The starting design was a 123-residue nanobody modelled against an acyl carrier protein from Ruminococcus. It sat on a mostly helical face of the target, with CDR1 and CDR2 covering a hydrophobic patch and CDR3 reaching toward its acidic rim.

Target: MEKKLIDEKLRKILKDNTLMALCDENVKESSDLVEDLGLDSLTLVSFISDVEDELDIEFELDELSTDIIGKYGSLLELAENKINNKE

Starting binder: QVQLQESGGGLVQAGGSLRLSCTASGRTSSIYAMGWFRQAPGKDREFVAAIVLFIDWRDNAGSVKGRFTISRDNAKNTVYLQMNSLKPEDTAVYYCAAFVSSRSGRGGRLAYWGQGTQVTVSS

Structure prediction before any mutation:
């Protein structure tokens, strides 16, 4: 799956999980999912679960670090890696 | 499946404290967050507090901020709700919840709930 398509899917899922009215300009590679994009504790978990469903992947708990949650681009890379390394 | 066992509820005077606990068993490796909700008579169930296990993030509803603290023990399967400066408005059944990873094509349950424990705060 192309990185651009993954990015589009994640952005849609993000908009569906936050109370903020996000547009594409608001979601940057450096964006913190909580501090910048308006996820709270439960909507963060919902977002991660929705990503897993949409991409047919499963994150390990130790993969979901503060570095990943604090930077949208890092999450996108993690998701891409999980898709490309599916067994 | 995840099973949740709550304890620690009871009757307490206003200004007092209680500590609730919740222990998860079963497929606990799939749990992304645990939390507490409450339901007062005649009201909808409301969020109280949660901890996101993968980043150890503790989150509280505004109505209990500064009074309630969510934590977990070193075993990672038990969470606690320390309730201080209790008010009659805190009277409710408190439910533990566990929020789990989802899997494509399975349509599984995203949350598991305990049976609830009654907290009653008298004036």
């Amino acid at each position: 799956m192309e990185k651009k398509l993954i990015d589009e899917k994640l952005r849609k899922i993000l908009k569906d999980n936050t109370l903020m009215a996000l547009c594409d300009e608001n979601v940057k590679e450096s964006s913190d999912l909580v501090e910048d994009l308006g996820l709270d504790s439960l909507t963060l978990v919902s977002f991660i679960s929705d990503v897993e469903d949409e991409l047919d992947i499963e994150f390990e708990l130790d993969e979901l670090s503060t570095d990943i949650i604090g930077k949208y681009g890092s999450l996108l890379e993690l998701a891409e890696n999980k898709i490309n390394n599916k067994e | 499946q995840v099973q949740l066992q709550e304890s620690g509820g009871g009757l307490v005077q206003a200004g007092g404290s209680l500590r609730l606990s919740c222990t998860a068993s079963g497929r606990t490796s799939s749990i992304y967050a645990m939390g507490w909700f409450r339901q007062a008579p005649g009201k909808d169930r409301e969020f109280v507090a949660a901890i996101v296990l993968f980043i150890d993030w503790r989150d509280n509803a505004g109505s209990v901020k500064g009074r309630f603290t969510i934590s977990r023990d070193n075993a990672k399967n038990t969470v606690y709700l320390q309730m201080n400066s209790l008010k009659p408005e805190d009277t409710a059944v408190y439910y533990c919840a566990a929020f789990v990873s989802s899997r494509s094509g399975r349509g599984g349950r995203l949350a598991y709930w305990g049976q609830g424990t009654q907290v009653t705060v008298s004036s």

Numbering runs sequentially along each chain and follows no antibody scheme. All structures and effects here were computed, and none was measured in an experiment. Each mutant was compared with the parent, meaning the best design up to that point.

The first mutant was W57L, in CDR2, where tryptophan had packed against the target's Val34, Asp40, Ser41 and Leu44. Introducing it was predicted to improve binding greatly, and it became the parent. Leucine kept all those partners except Leu44, which the binder's Ile55 picked up. The binder's Ala50 also reached target Leu42, and its Asp59 gained a backbone hydrogen bond to Ser41, although contacts from Val52 to target Val45 and from Ile55 to target Thr66 were lost. Removing the very bulky indole probably let the loop settle more favorably.

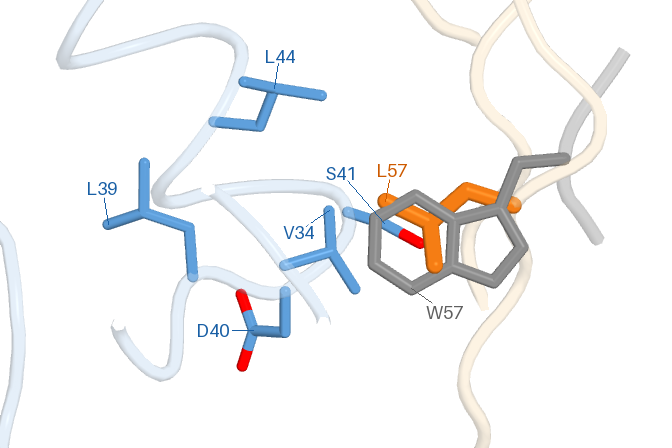
W57L near target Val34, Asp40, Ser41 and Leu44, with the old side chain gray, the new one orange and target residues blue. The close-ups each come from a single predicted structure, whose polar contacts are dashed; only those that persist from model to model count as bonds in the text.

Next came I55Q, replacing a CDR2 isoleucine that lay against the target's Leu44, Ser65 and Ile69. The modelled interface was much less stable, so the parent stayed. Glutamine held only Ile69, and the binder's Asp59 lost its backbone bond to Ser41. A flexible, polar side chain was probably a poor substitute for a branched hydrocarbon between those greasy target residues.

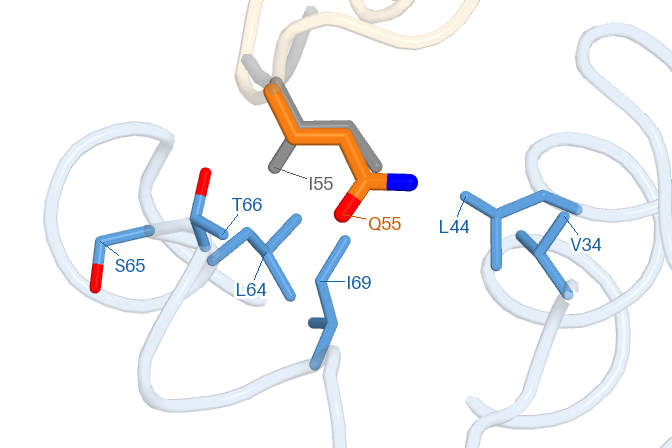
I55Q with target Leu44, Ser65 and Ile69.

S29N changed a CDR1 serine that only grazed target Leu61. It rendered the binder neither more nor less potent in the prediction and was not kept. Asparagine was just as marginal, which suggested that this position lay too far out to matter much.

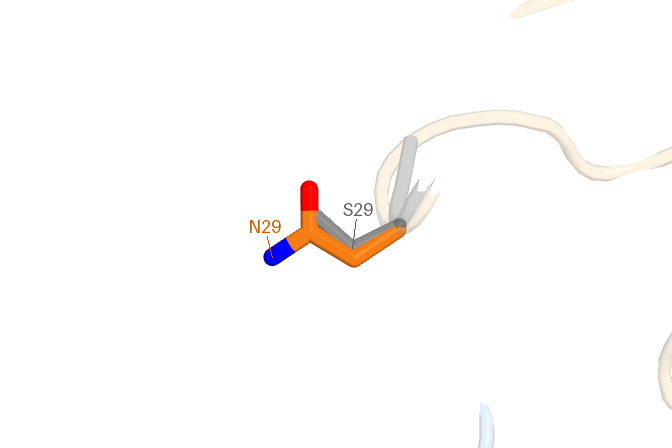
S29N, with no target residue close enough to be drawn.

V52P+V100I paired a CDR2 valine resting on target Ser41 with a CDR3 valine that hardly reached target Ser49. Predicted affinity decreased sharply relative to the parent, and both edits were dropped. The new residues kept those same contacts, and the binder's Ala50 and Leu57 gained backbone bonds to Ser41. However, its Asp59 lost one, and its Tyr32 came off target Leu64. Proline restricts the backbone and may have distorted CDR2, though neither edit was tested alone.

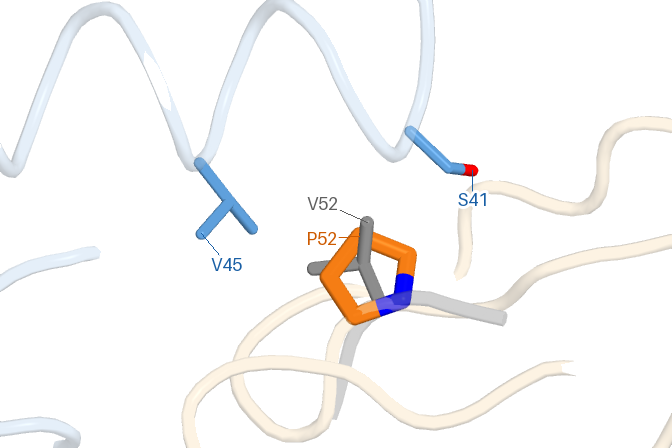
V52P beside target Ser41 and Val45.

D59N altered a CDR2 aspartate that packed on target Ser41 and hydrogen-bonded to its side chain and backbone, while sitting close to the like charge of target Asp40. With this edit, predicted affinity fell, and the aspartate stayed. Asparagine preserved the bonds, removed the repulsion and packed on Asp40, so the contacts did not explain the loss. One possibility is that a charged carboxylate accepted hydrogen bonds from Ser41 more strongly than a neutral amide could.

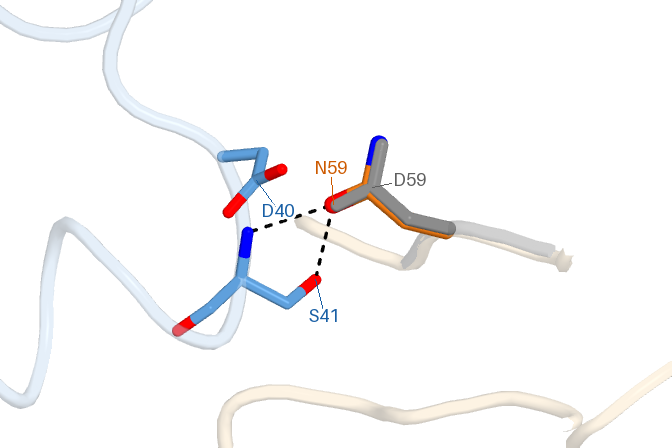
D59N next to target Asp40 and Ser41.

S29D+R103K combined the peripheral CDR1 serine near target Leu61 with a CDR3 arginine that packed on target Glu58 and formed a salt bridge to it. Binding was predicted to stay about the same, and the parent was retained. Aspartate remained at the fringe, while lysine kept the packing without the salt bridge. That ion pair seemed to be worth little, as is common where water competes for the charges.

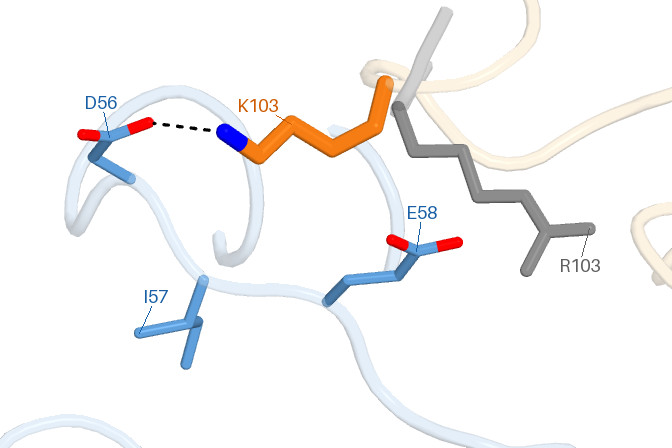
R103K near target Asp56, Ile57 and Glu58.

In Y32S+V52L, the CDR1 tyrosine had lain across the target's Val45, Ile48, Glu52, Leu61 and Leu64, hydrogen-bonding to Glu52 and the backbone of Phe59. The CDR2 valine had touched target Ser41. The computed interface was far less stable, and the mutant was set aside. It could not be placed reliably on the target, so there were no new contacts to read. Losing so well connected a ring was the likelier cause, but the larger leucine could have contributed.

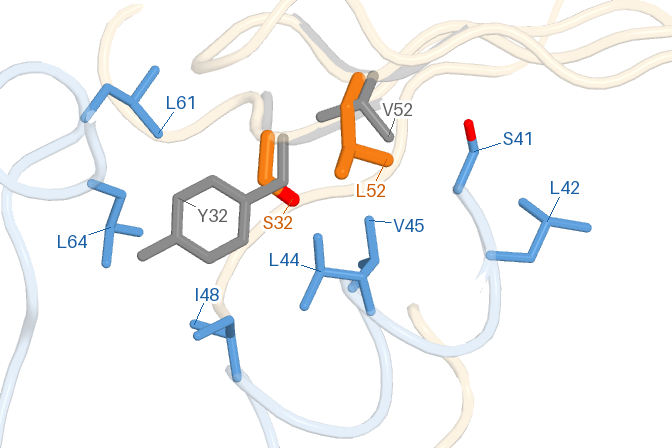
Y32S+V52L among target Ser41, Val45, Ile48, Leu61 and Leu64.

I31F+F54L+S101G touched all three binding loops. The binder's Phe54 had nestled among target Leu44, Leu61, Leu64 and Ile69, whereas Ile31 only skimmed target Leu61, and Ser101 skimmed Ser49 and Glu52. These edits rendered the binder far less potent in the prediction, and none was kept. The binding pose was again uncertain. Leucine may have underfilled the phenylalanine's site, but added bulk at 31 or a looser CDR3 could not be excluded.

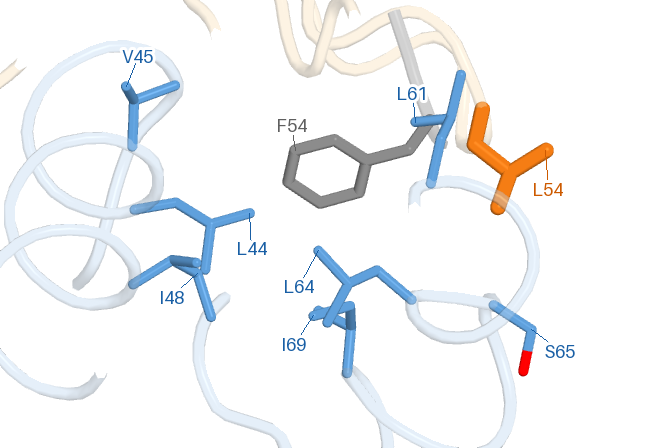
F54L with target Leu44, Leu61, Leu64 and Ile69.

Y32V changed only the CDR1 tyrosine, with its broad hydrophobic footprint and its bonds to target Glu52 and Phe59. Predicted affinity decreased relative to the parent, which was retained. Valine still touched Val45 and Leu61 but lost Ile48, Glu52, Leu64 and the hydrogen bonds. Hydrophobicity alone was apparently insufficient here, since tyrosine could both cover the patch and deliver a hydroxyl to its polar edge.

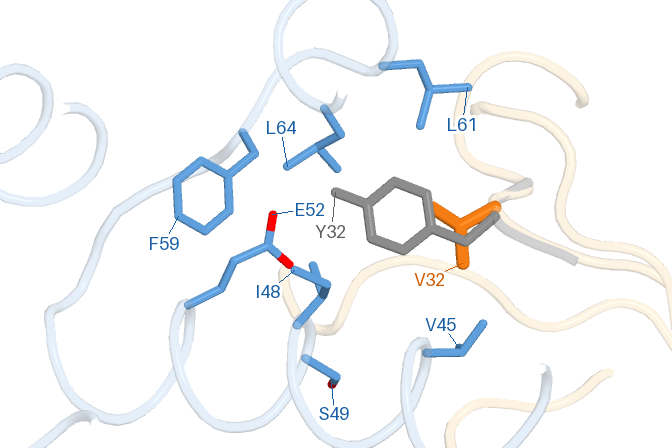
Y32V facing target Val45, Ile48, Glu52, Phe59, Leu61 and Leu64.

S29N+A33L+L53Y changed two CDR1 residues, the serine near target Leu61 and an alanine that scarcely met target Val45, along with a CDR2 leucine that had no lasting contact. With these edits, predicted affinity rose, and all three passed into the new parent. Leu33 packed on the target's Ser41, Leu42 and Val45, and the binder's Phe54 also reached Val45. In exchange, the binder's Ala50 and Phe99 left Leu42, and its Leu57 left Asp40. Asn29 stayed marginal and Tyr53 made no steady contact, so filling the space over the helix with Leu33 was the likeliest benefit, though it was not isolated.

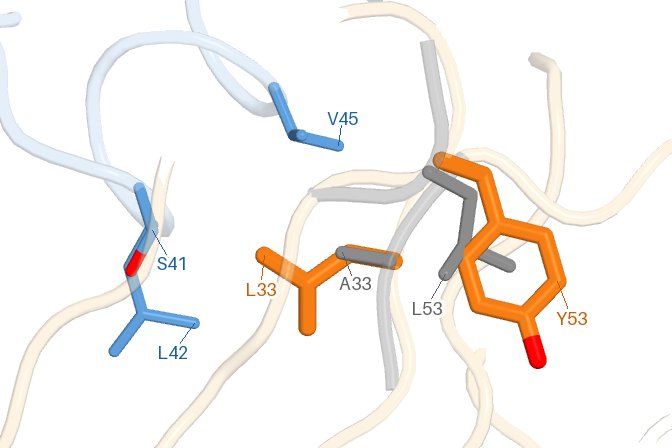
A33L+L53Y, with target Ser41, Leu42 and Val45.

F54W+G107D replaced the CDR2 phenylalanine, now against target Leu44, Val45, Leu61, Leu64 and Ile69, and a CDR3 glycine just within reach of target Asp53. Introducing the pair was predicted to weaken binding severely, so it was discarded. Tryptophan gained Ile48 and a bond to the Leu64 backbone but lost Ile69. The binder's Tyr32 lost target Leu64 and its bond to Phe59, and its Ile55 lost Leu44. Asp107 made no steady contact, while the binder's Arg103 found a salt bridge to target Asp56. The larger ring may have crowded its neighbors, and an extra acid near an acidic surface could also have hurt.

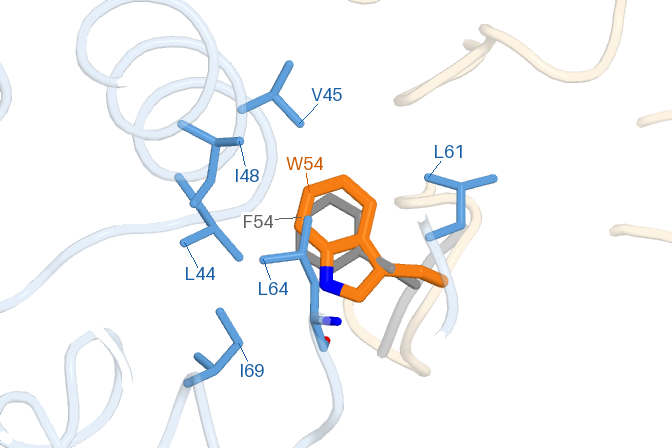
F54W among target Leu44, Val45, Ile48, Leu61, Leu64 and Ile69.

L57Y returned to the CDR2 leucine, which at this stage touched target Val34 and Ser41. The modelled interface was plausibly as stable as before, and leucine stayed. Tyrosine kept those contacts and added Asp40, while the binder's Arg103 paired with target Asp56. An aromatic ring was evidently acceptable here, so the original tryptophan's drawback may have been its particular size or shape.

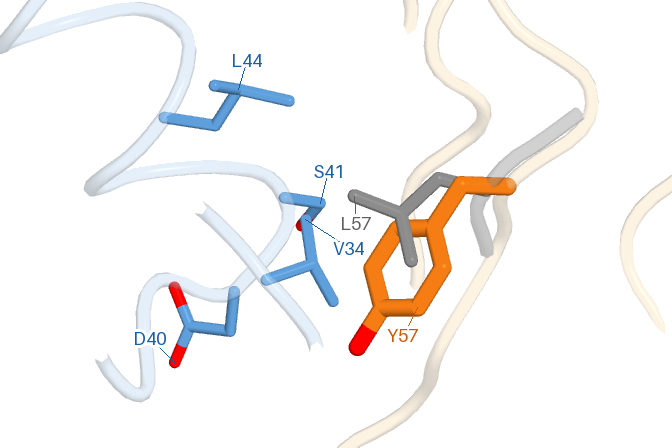
L57Y beside target Val34, Asp40, Ser41 and Leu44.

S30Y+F99W changed a CDR1 serine with no persistent contact and a CDR3 phenylalanine that only brushed target Val45. The pair rendered the binder more potent in the prediction and was carried forward as the parent. Trp99 spread along the target helix over Leu42, Val45, Ser46 and Ser49, and hydrogen-bonded to Ser49. An indole suits such a mixed surface because it offers both a broad nonpolar face and an NH donor. Tyr30 made no steady contact, so Trp99 probably accounted for the gain, although the edits were not separated.

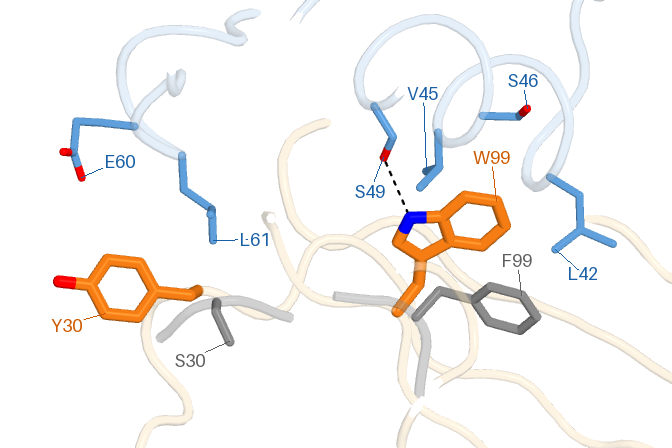
F99W+S30Y with target Leu42, Val45, Ser46, Ser49, Glu60 and Leu61.

F54W+S101N+R106N was built on that parent. The binder's Phe54 had packed on target Leu44, Val45, Leu64 and Ile69, and in CDR3 its Ser101 had grazed target Glu52 and its Arg106 had leaned on target Asp53. Predicted affinity decreased steeply, and the edits were dropped. Tryptophan bonded to the Leu64 backbone and touched Leu61 but gave up Leu44 and Ile69. Asn101 bonded to target Glu58, while Asn106 lost steady contact. The binder's Tyr32 again lost its Phe59 bond and its Ile55 lost Leu44, and its Asp59 lost the backbone bond to Ser41. The recurring disruption pointed toward Trp54, with the other edits still possible contributors.

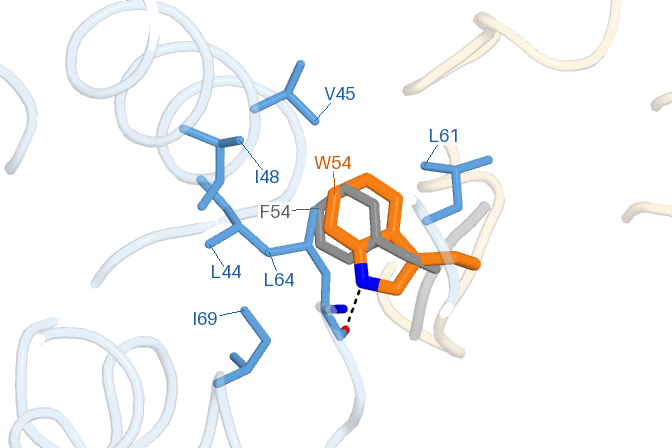
F54W near target Leu44, Val45, Leu61, Leu64 and Ile69.

D59W replaced the CDR2 aspartate that was hydrogen-bonded to target Ser41, next to Asp40. With this edit, predicted affinity fell a long way, and the parent stood. No dependable bound arrangement emerged. A large indole presumably could neither fit this tight polar spot nor reproduce the carboxylate's hydrogen bonds.

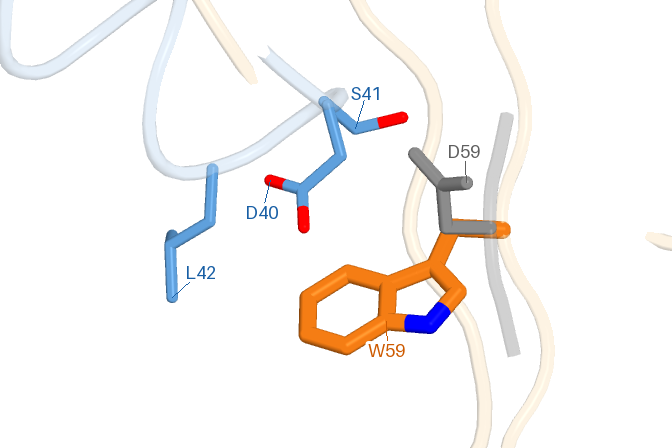
D59W by target Asp40, Ser41 and Leu42.

F54W was then introduced alone, at the phenylalanine seated on target Leu44, Val45, Leu64 and Ile69. Binding was predicted to weaken greatly, so phenylalanine stayed. Tryptophan again traded Leu44 and Ile69 for Leu61 and a bond to the Leu64 backbone. The binder's Tyr32 lost Leu64 and its Phe59 bond, and its Ile55 lost Leu44. This edit was therefore enough by itself to cause a large predicted loss. The indole probably sat differently in a site already filled, disturbing better contacts than the ones it made.

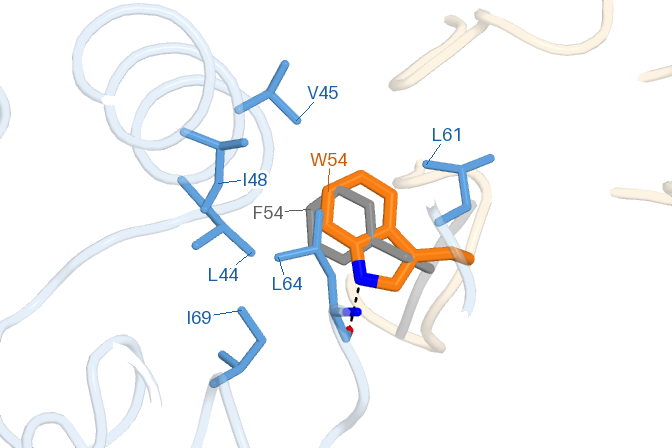
F54W on its own, with target Leu44, Val45, Leu61, Leu64 and Ile69.

Y32H put an imidazole in place of the CDR1 tyrosine that spanned target Val45, Ile48, Leu61 and Leu64 and bonded to Glu52 and Phe59. The computed interface was less stable, and the edit was not kept. Histidine touched only Leu61, and a new bond from the binder's Ser101 to target Glu58 did not make up the difference. Like valine, it was probably too short to bridge the patch and its rim.

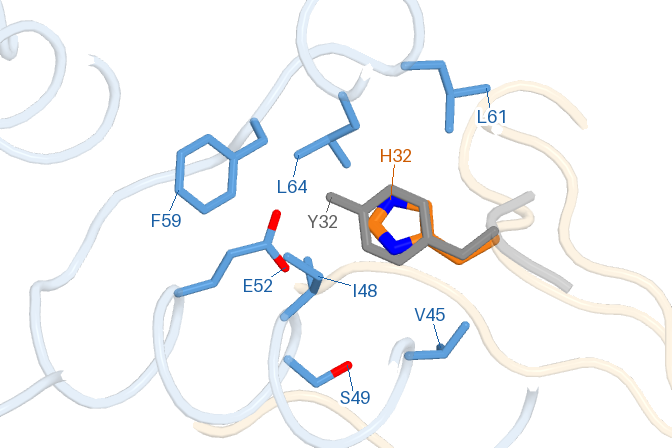
Y32H facing target Val45, Ile48, Glu52, Phe59, Leu61 and Leu64.

L33A+I55V trimmed the CDR1 leucine on target Ser41, Leu42 and Val45, and the CDR2 isoleucine on target Leu44, Ser65 and Ile69. This rendered the binder much less potent in the prediction, and both originals stayed. Alanine hardly reached Val45, valine kept only Ile69, and the binder's Trp99 came off target Ser46. New polar links from CDR3 to target Glu52 and Asp56 did not compensate. Both edits probably left gaps in the packing, in unknown shares.

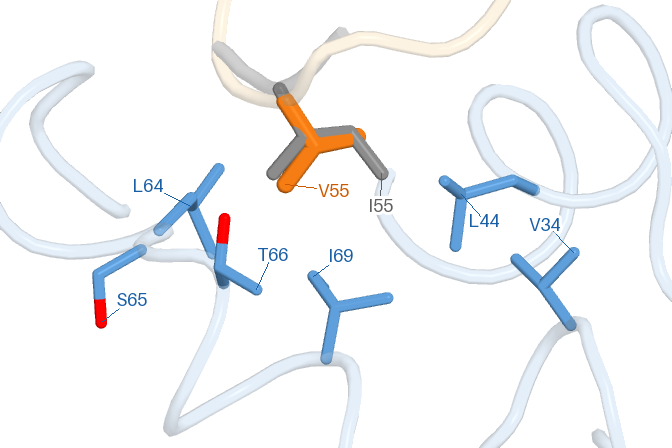
I55V with target Leu44, Ser65 and Ile69.

L33K put a positive charge where the CDR1 leucine had covered target Ser41, Leu42 and Val45. Predicted affinity decreased markedly relative to the parent, which was kept. Lysine retained only Val45, the binder's framework Phe47 lost Leu42, and its Asp59 lost the backbone bond to Ser41. The binder's Tyr30 now met target Glu58 and Glu60, hinting at a shifted pose. Although the target is acidic overall, this spot offered lysine no charged partner, so it probably lost packing and was costly to bury.

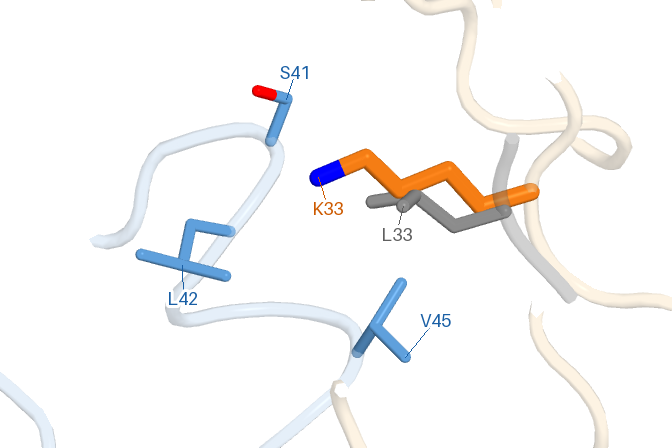
L33K over target Ser41, Leu42 and Val45.

The best design overall was the parent established by S30Y+F99W, carrying S29N+S30Y+A33L+L53Y+W57L+F99W relative to the start. It was predicted to bind far better than the starting nanobody, and its interface was modelled with confidence.

Final binder: QVQLQESGGGLVQAGGSLRLSCTASGRTNYIYLMGWFRQAPGKDREFVAAIVYFIDLRDNAGSVKGRFTISRDNAKNTVYLQMNSLKPEDTAVYYCAAWVSSRSGRGGRLAYWGQGTQVTVSS

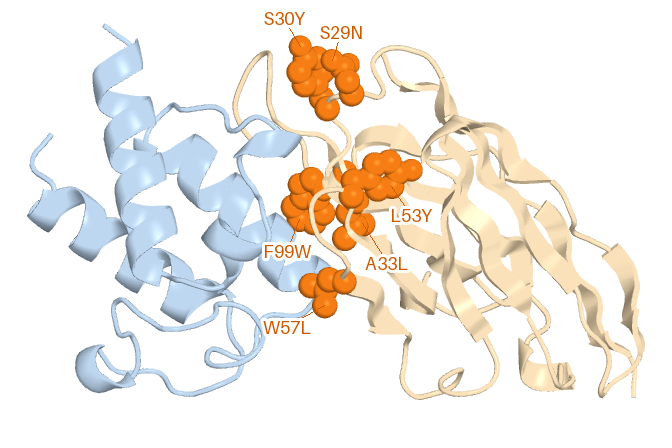
The whole final complex, with the target pale blue, the binder pale orange and side chains that differ from the start as orange spheres.

For this target, the predictions favored closely fitted hydrophobic packing on the helix bearing Leu42, Leu44, Val45 and Ile48, and on nearby Leu61, Leu64 and Ile69. On the binder, that meant tyrosine at 32 for its ring and hydrogen-bonding reach, leucine at 33, phenylalanine at 54 and isoleucine at 55. They also favored leucine or tyrosine at 57, aspartate at 59 to engage target Ser41, and probably tryptophan at 99 to reach target Ser49. The binder's Arg103, Arg106 and Arg109 met the acidic rim at target Glu58, Asp53 and Asp50 respectively, though the salt bridge from 103 appeared dispensable, and position 29 mattered little.

The predictions argued against shortening the side chain at 32, placing charge at 33 or a polar group at 55, shrinking 33 and 55 together, and using tryptophan at 54, 57 or 59. Even the mild swap of Asp59 for asparagine was disfavored. Added bulk seemed to help where there was empty space to fill, and new polar contacts at the edge did not rescue a disturbed core.